Q: What is the target, and where is its site?

A: It is a bacterial DUF4253 domain-containing protein, possibly just one domain of it. The site is mostly helical, mixing nonpolar and aromatic side chains with charged ones, and includes a little loop.

Q: The target sequence is: MKVPTKNPYEVLGYFGMGGYNDCPLPAEQIAVAKYWYEKHGAVPAVITYDEIEFYVEKPVQTFEEAKKLAVEHYAFCYDIVDQCYGTFEKLADGLYKNIQWYFWWD

The starting minibinder, 94 residues long, is: QDLELDEDEFDYDEDDQSAFIRLLARVLRQLRRLRREAKNGDLSPSEMREELREIRRQMKAVLVKLHPLSPRVREYVEEAFDSFADFLFWLSRQ

Here is the predicted structure of the unmutated complex.
């Protein structure tokens, strides 16, 4: 599996970040990232010890879709509401038509 | 022995589907209770935070296993996620 363009979400298994506090295990990250890749063309673009950023080929186009996506983001990474956006509503607004997703865990 | 496992009337694939339905039903009941308690002012900020963390943990468990879910179970998933989104959105405006 050395051809990274086939299954981009598998890159998360190489870094091995996570498994502390609220940060999901690498296997959980891969499962969720596969789901988002299939649905939104979302690809991990930046990975550090406490951050994941996605580039998103198919951003949500309606606010209702953004609200539904926001719940998934909140379940994946609650810190982006408390530490970044401030409220769930602002997270949903930030996801509307956004080609970049940002996650950070304390 | 097996009575402590998911062996009742389910096979493994059906057991997973039934387990998700039961989990989602619990989340929906908890959200109804939580909305009532929040409306009545019965929760401290720390109690609210703990309740939300538990629901979020349950939703994360569903999220990591979405791929194999049947269309029927997906309807329950959509209902639960929509209900949680509505609650979180309402809470943001308090």
């Amino acid at each position: 599996m050395k051809v990274p363009t086939k299954n981009p979400y598998e890159v998360l298994g190489y870094f091995g970040m996570g498994g502390y506090n609220d940060c999901p295990l690498p296997a959980e990250q891969i499962a969720v990232a596969k789901y988002w890749y299939e649905k939104h063309g979302a690809v991990p673009a930046v990975i550090t010890y406490d951050e994941i950023e996605f580039y998103v080929e198919k951003p949500v186009q309606t606010f209702e879709e953004a609200k539904k996506l926001a719940v998934e983001h909140y379940a994946f990474c609650y810190d982006i509401v408390d530490q970044c956006y401030g409220t769930f509503e602002k997270l949903a607004d930030g996801l509307y038509k956004n080609i970049q997703w940002y996650f950070w865990w304390d | 022995q097996d009575l402590e496992l998911d062996e009742d009337e389910f096979d493994y694939d059906e057991d997973d589907q039934s387990a998700f339905i039961r989990l989602l039903a619990r989340v929906l009941r908890q959200l109804r209770r939580l909305r009532r308690e929040a409306k009545n002012g019965d929760l401290s900020p720390s109690e609210m935070r703990e309740e939300l963390r538990e629901i979020r943990r349950q939703m994360k468990a569903v999220l990591v296993k979405l791929h194999p879910l049947s269309p029927r179970v997906r309807e329950y998933v959509e209902e639960a996620f929509d209900s949680f989104a509505d609650f979180l959105f309402w809470l943001s405006r308090q």

How are its mutations judged?

A: Each trial is compared with the baseline, the best design so far. Every structure and binding outcome here is a computer prediction, with nothing measured.

Q: Trial 1 changes L to I at position 63 of the binder. What happens?

A: L63, in the binder's third helix, rests against the target's V32, Y35 and E72. The mutation is expected to hurt badly, and the model finds no reliable binding arrangement. Isoleucine is just as nonpolar but branches nearer the backbone, so shape probably matters here.

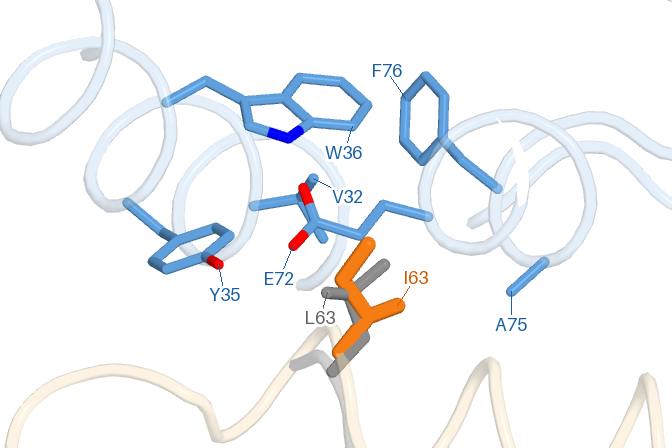
L to I at position 63 near target V32, Y35 and E72, with the old side chain gray, the new one orange and target residues blue. Only one of the repeated predictions is pictured each time, with dashes for its possible hydrogen bonds; the description keeps to bonds found in a majority of the models.

Q: What about R to K at position 56 with V to E at position 64?

A: Both are in helix 3. R56 forms a salt bridge with target D22 and lies against Y74, A75 and Y78, while V64 meets target E28 and V32. The pair scores far below the baseline, with no dependable placement. Lysine shortens the reach and glutamate puts acid beside acid, so either could be responsible.

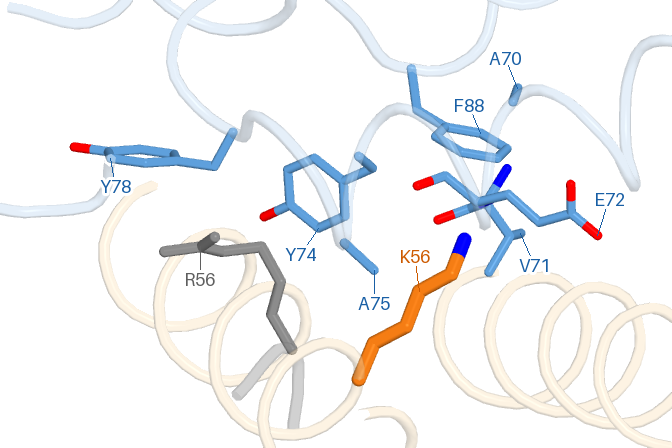
R to K at position 56, overlaid on the baseline pose, near target Y74, A75 and Y78.

Q: Trial 3 takes M to Y at position 59, K to W at 60, H to R at 67 and F to L at 84. How does it fare?

A: M59 grazes target A75, and H67 grazes K34 and E38. K60 touches target A75 and holds D22 by a salt bridge and a backbone hydrogen bond. F84, in helix 4, sits against target V71 and Y74. The variant is far less likely to bind, by the model, and its position is uncertain. Two new large rings might crowd the interface, but no mutation is isolated.

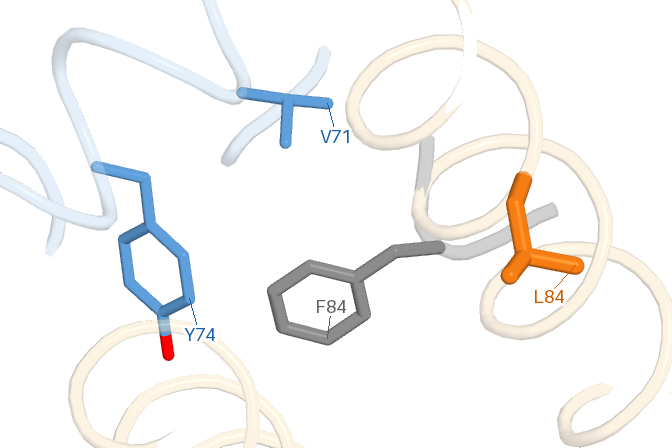
F to L at position 84, overlaid on the baseline pose, with target V71 and Y74.

Q: And F to K at position 81 with L to W at position 88?

A: In helix 4, F81 covers target V71 and E72, and L88 meets target Y74 and F88. This design comes out far behind in the prediction, without a trustworthy complex. Lysine may lose nonpolar cover, or tryptophan may be too bulky.

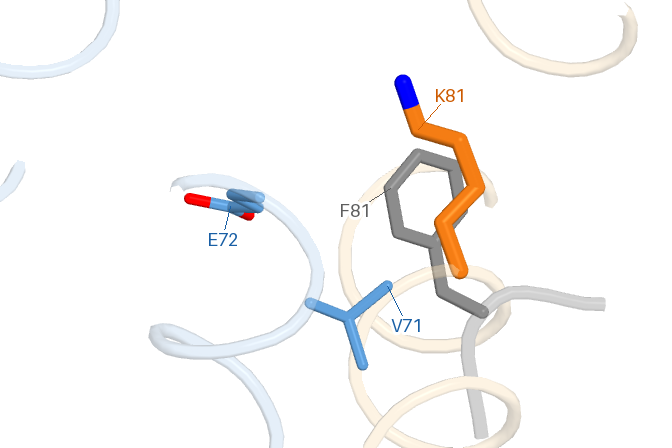
F to K at position 81, overlaid on the baseline pose, with target V71 and E72.

Q: What if R to K at position 56 comes with F to S at position 89?

A: R56 bridges to target D22, and the binder's F89 nestles among target F63, K67, F88 and E89. The combination is expected to hurt greatly and yields no convincing fit. Serine cannot fill a ring's space, though the lysine, never tried alone, could also be to blame.

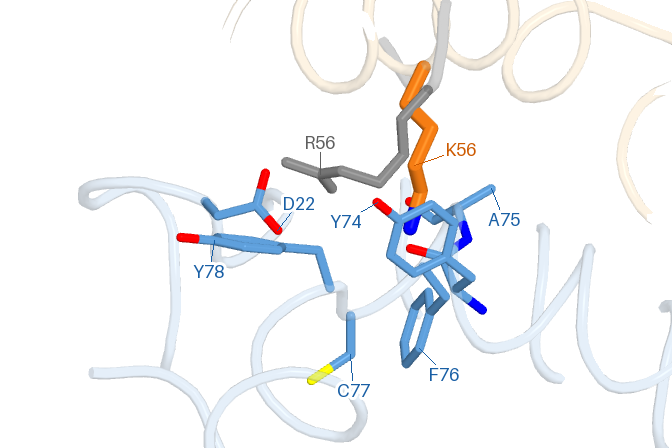
R to K at position 56, overlaid on the baseline pose, near target D22, Y74 and Y78.

Q: How about L to E at position 66 and R to L at position 93?

A: L66 leans on target Y35, and R93, near the binder's end, brushes target E89. The result scores far below the baseline and cannot be placed reliably. Charge against an aromatic ring may be costly, as may losing a positive group near an acid.

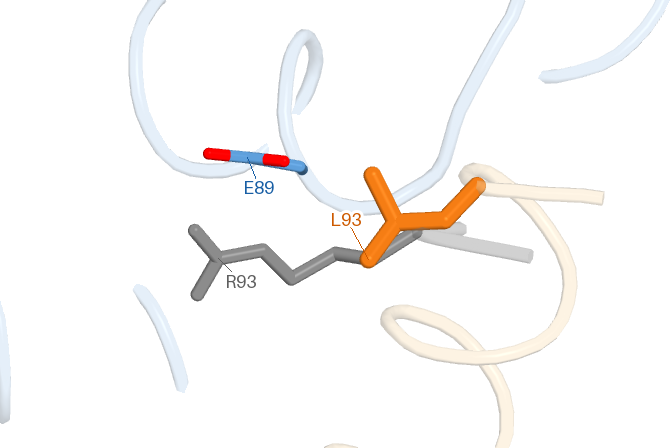
R to L at position 93, overlaid on the baseline pose, with target E89.

Q: Trial 7 pairs F to H at position 84 with L to E at position 88. What follows?

A: Together F84 and L88 cover the target's V71, Y74 and F88. By the model, binding becomes far less likely, and no clear arrangement emerges. Both replacements are more polar, which plausibly suits this oily patch poorly.

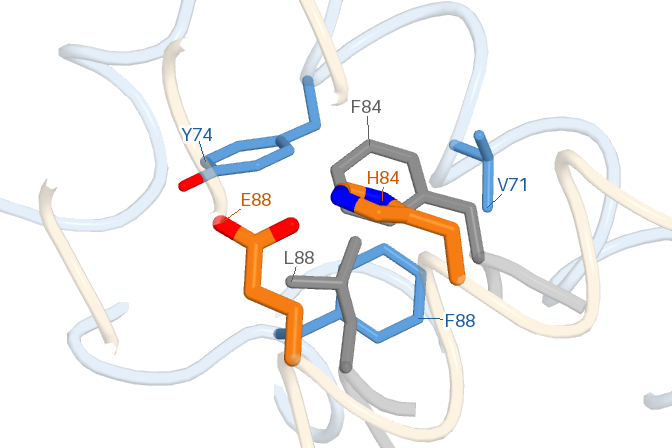
F to H at position 84 and L to E at 88, overlaid on the baseline pose, with target V71, Y74 and F88.

Q: What do V to F at position 64 and L to M at position 66 do?

A: V64 touches target E28 and V32, and L66 touches target Y35. The pair comes out ahead in the prediction and becomes the baseline. F64 keeps valine's partners and reaches target P24, while M66 stays on Y35. Binder R56 gains hydrogen bonds to the backbone of target Y74 and A75, though binder S92 loses its bonds to the target backbone. The ring's wider nonpolar cover may explain the gain, but methionine could contribute.

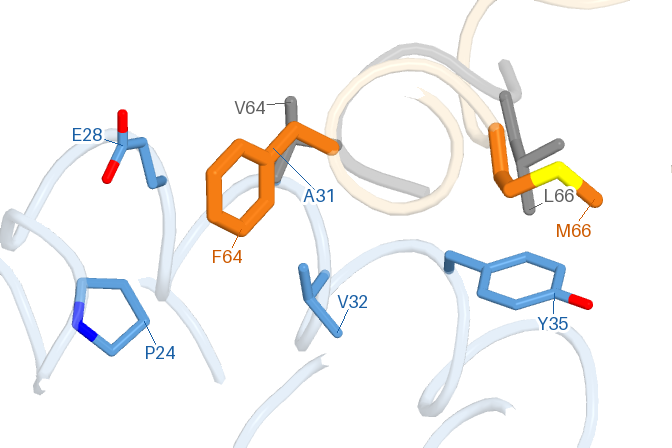
V to F at position 64 and L to M at 66, with target P24, E28, V32 and Y35.

Q: What about K to Y at position 60 alone?

A: K60 still holds target D22 and touches A75. Tyrosine is expected to hurt severely, leaving the binder's placement in doubt. It removes the positive charge and adds a rigid ring that may not fit, and this trial cannot separate those effects.

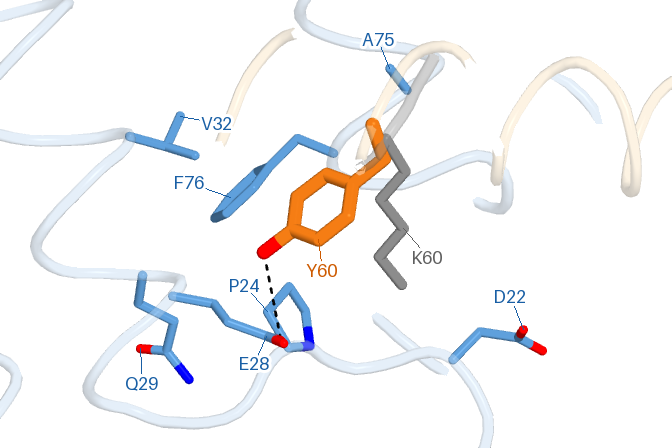
K to Y at position 60, near target D22, P24 and A75.

Q: Trial 10 has F to D at position 89 and R to F at position 93. How does it compare?

A: Binder F89 sits among target F63, K67, F88 and E89, and R93 now forms a salt bridge with that same E89. The variant scores far below the baseline, with no credible docking. It gives up a ring and a positive charge while adding acid near a target acid, any of which could matter.

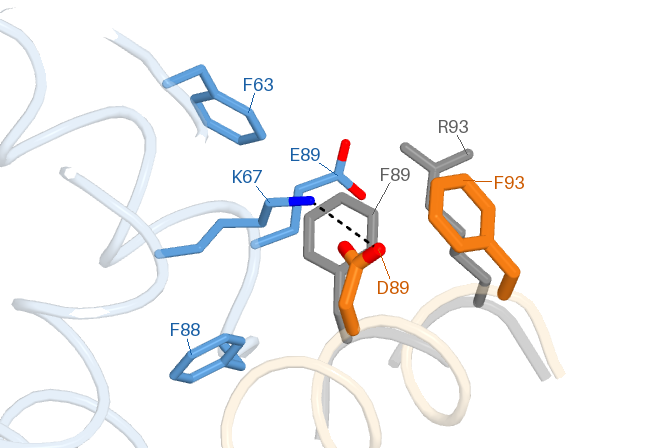
F to D at position 89 and R to F at 93, with target F63, K67, F88 and E89.

Q: And R to V at position 74?

A: The binder's R74, in helix 4, lies against target Y35. With valine it is far less likely to bind, by the model, which cannot position it with confidence. Valine probably lacks the reach to cover that ring, and it is also less favorable in a helix.

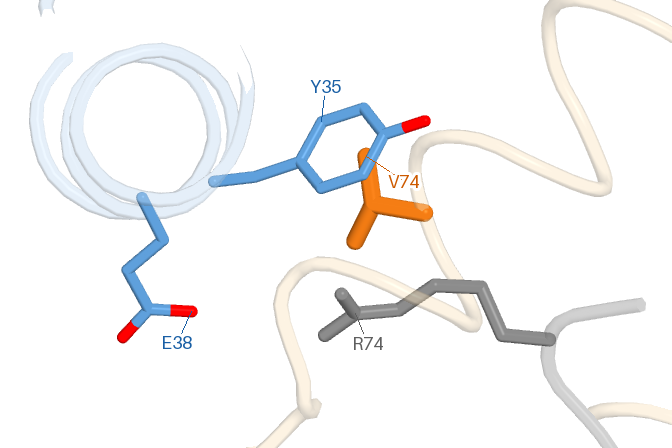
R to V at position 74, overlaid on the baseline pose, with target Y35 and E38.

Q: What comes of R to Y at position 26, K to D at 60, F to L at 87 and S to E at 92?

A: R26, in helix 2, and F87 have no lasting target contact. K60 pairs with target D22, and S92 skims target T87, F88 and E89. The set comes out far behind in the prediction, without a settled complex. Both new acids could be repelled by target acids, although the other mutations might disturb the binder's fold.

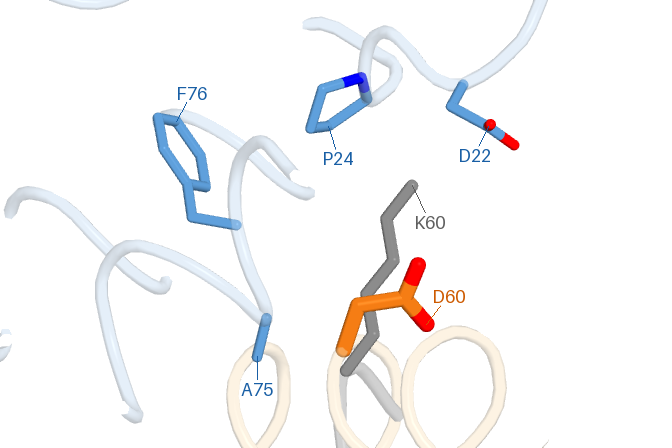
K to D at position 60, with target D22, P24, A75 and F76.

Q: Trial 13 combines K to E at position 60, L to M at 88, F to Y at 89 and R to E at 93. What is the outcome?

A: K60 and R93 form salt bridges with target D22 and E89 respectively, while binder L88 and F89 both touch target F88. These mutations are expected to hurt heavily, and no reliable fit appears. Two charge reversals facing acids are plausible causes, so the milder swaps cannot be judged.

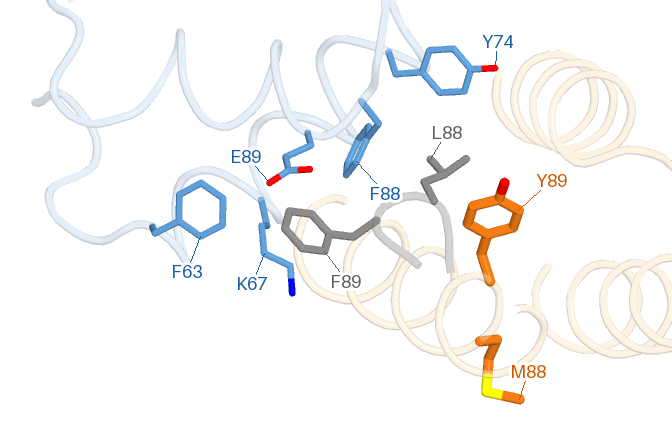
L to M at position 88 and F to Y at 89, overlaid on the baseline pose, near target Y74, F88 and E89.

Q: What about L to V at position 88?

A: L88 rests on target Y74 and F88. The variant scores far above the baseline and replaces it. V88 keeps only the contact with target F88, and binder A85 and H67 lose contacts. However, binder R53 now meets target Y78 and forms a salt bridge with target D82, which binder R49 also touches. The smaller side chain may let the binder settle differently, bringing those arginines into range.

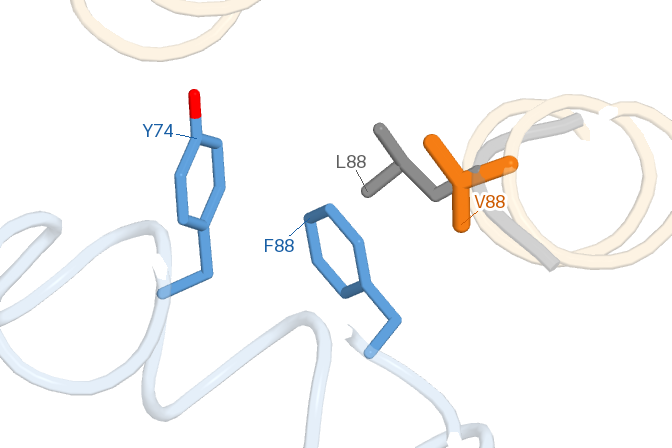
L to V at position 88, with target Y74 and F88.

Q: How does F to R at position 84 fare?

A: F84 now touches target V71, Y74 and F88. Arginine makes binding far less likely, by the model, with no dependable arrangement. A charged group is probably hard to accommodate among these nonpolar surfaces.

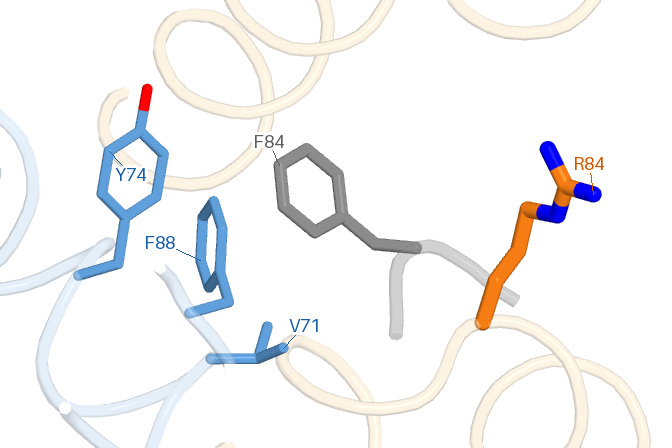
F to R at position 84, overlaid on the baseline pose, with target V71, Y74 and F88.

Q: And D to G at position 82?

A: The binder's D82, in helix 4, forms a salt bridge with target K68. The mutation comes out behind in the prediction. Glycine makes no steady contact, and binder R49 loses the target's D82, though binder H67 regains a hydrogen bond to target K34. The missing charge pair is a likely cause, and glycine may also loosen the helix.

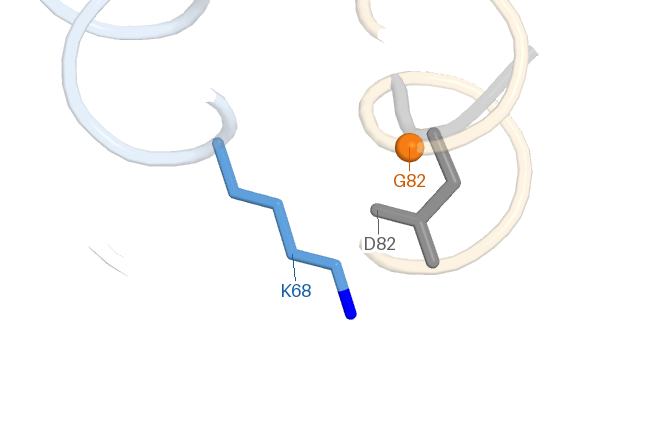
D to G at position 82, with target K68.

Q: Trial 17 takes E to G at position 9, K to A at 60, P to Y at 68 and E to Y at 78. What happens?

A: K60 holds target D22 and touches A75. E9 in a loop, P68 in helix 3 and E78 in helix 4 have no regular target contact. The set is expected to help and becomes the baseline. Binder Y78 hydrogen-bonds to target Y35, which binder R74 also gains as a contact. Y68 grazes target A31 and K34, A60 only brushes target A75, and G9 stays clear.

No single mutation can take the credit. Still, the lysine's salt bridge is dispensable in this setting, which suggests that bulk or negative charge at 60 may have mattered in earlier trials.

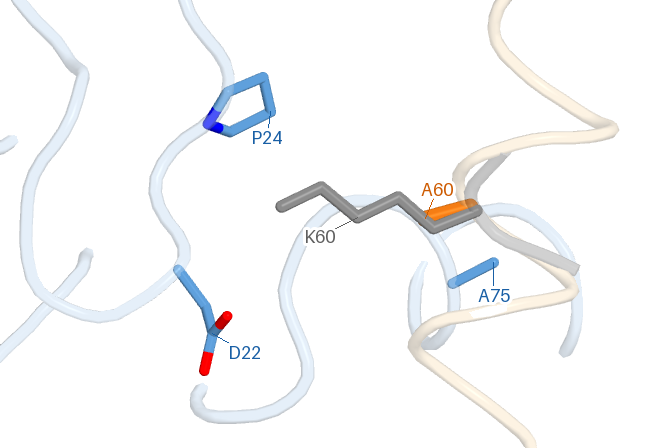
K to A at position 60, with target D22, P24 and A75.

Q: What about F to Y at position 84?

A: F84 lies against target V71, Y74 and F88. Tyrosine scores below the baseline. It keeps target V71 and Y74 but loses F88, and despite gains elsewhere, binder R49, R53 and L63 each lose a contact. As with arginine, a polar group seems to suit this patch poorly.

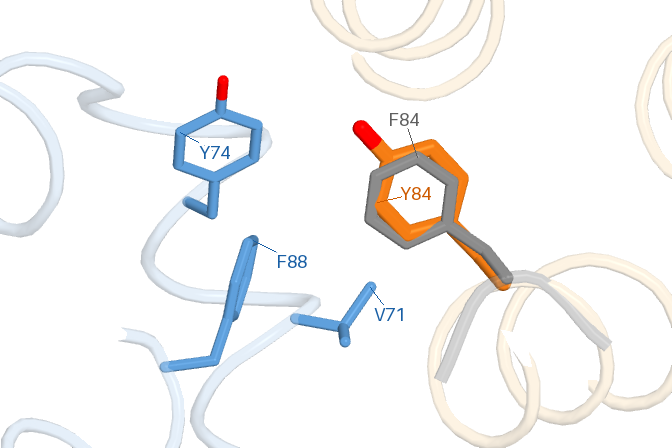
F to Y at position 84, with target V71, Y74 and F88.

Q: And F to L at position 89?

A: Binder F89 touches target K67, F88, E89 and A92. With leucine the design is less likely to bind, by the model. L89 loses target A92, and binder R49 and R53 lose contacts while M59, A60 and A85 gain some. The smaller side chain probably fills the space less well and shifts the binder.

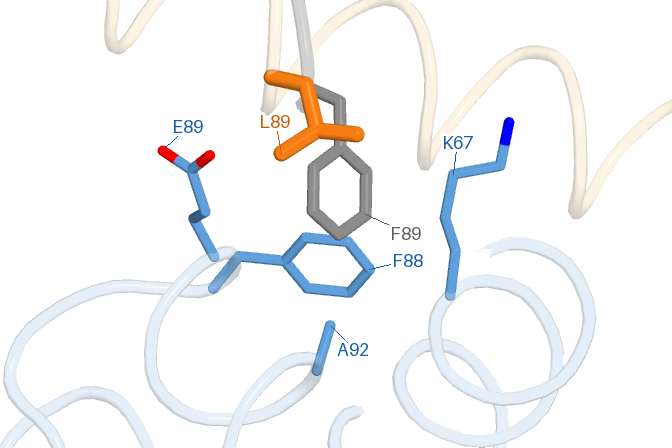
F to L at position 89, with target K67, F88, E89 and A92.

Q: Which design is best overall?

A: The one from trial 17, which carries the mutations of trials 8, 14 and 17. It comes out far ahead of the start in the prediction, with a confidently modelled interface.

Its sequence is: QDLELDEDGFDYDEDDQSAFIRLLARVLRQLRRLRREAKNGDLSPSEMREELREIRRQMAAVLFKMHYLSPRVREYVYEAFDSFADFVFWLSRQ

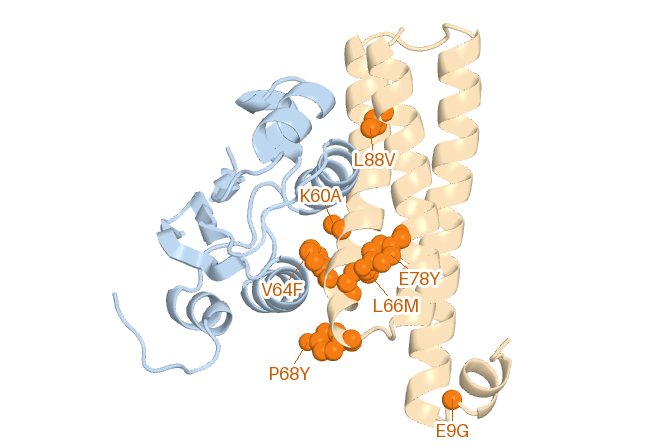
The final complex, with the target pale blue, the binder pale orange and side chains that differ from the start as orange spheres.

Q: What does this target want from a binder?

A: The predictions favor two helices with closely fitted nonpolar side chains. Single mutations support leucine at binder position 63, against target V32 and Y35, phenylalanine at 84 and 89, and a small valine at 88, the last three around target F88. The best design also places F64 on target P24, F81 on target V71, and M66 and Y78 at target Y35, though their separate contributions are untested.

Around that core, the predictions favor arginine at binder position 74, by target Y35 and E38, and aspartate at 82, facing target K68. Binder R53 and R56 complete the modelled interface by pairing with target D82 and D22.

They argue against isoleucine at binder position 63, polar groups at 84, a smaller side chain at 89 and tyrosine at 60, where alanine is tolerated. Less certainly, since those mutations came in groups, they discourage acids facing the target's D22, E28 and E89.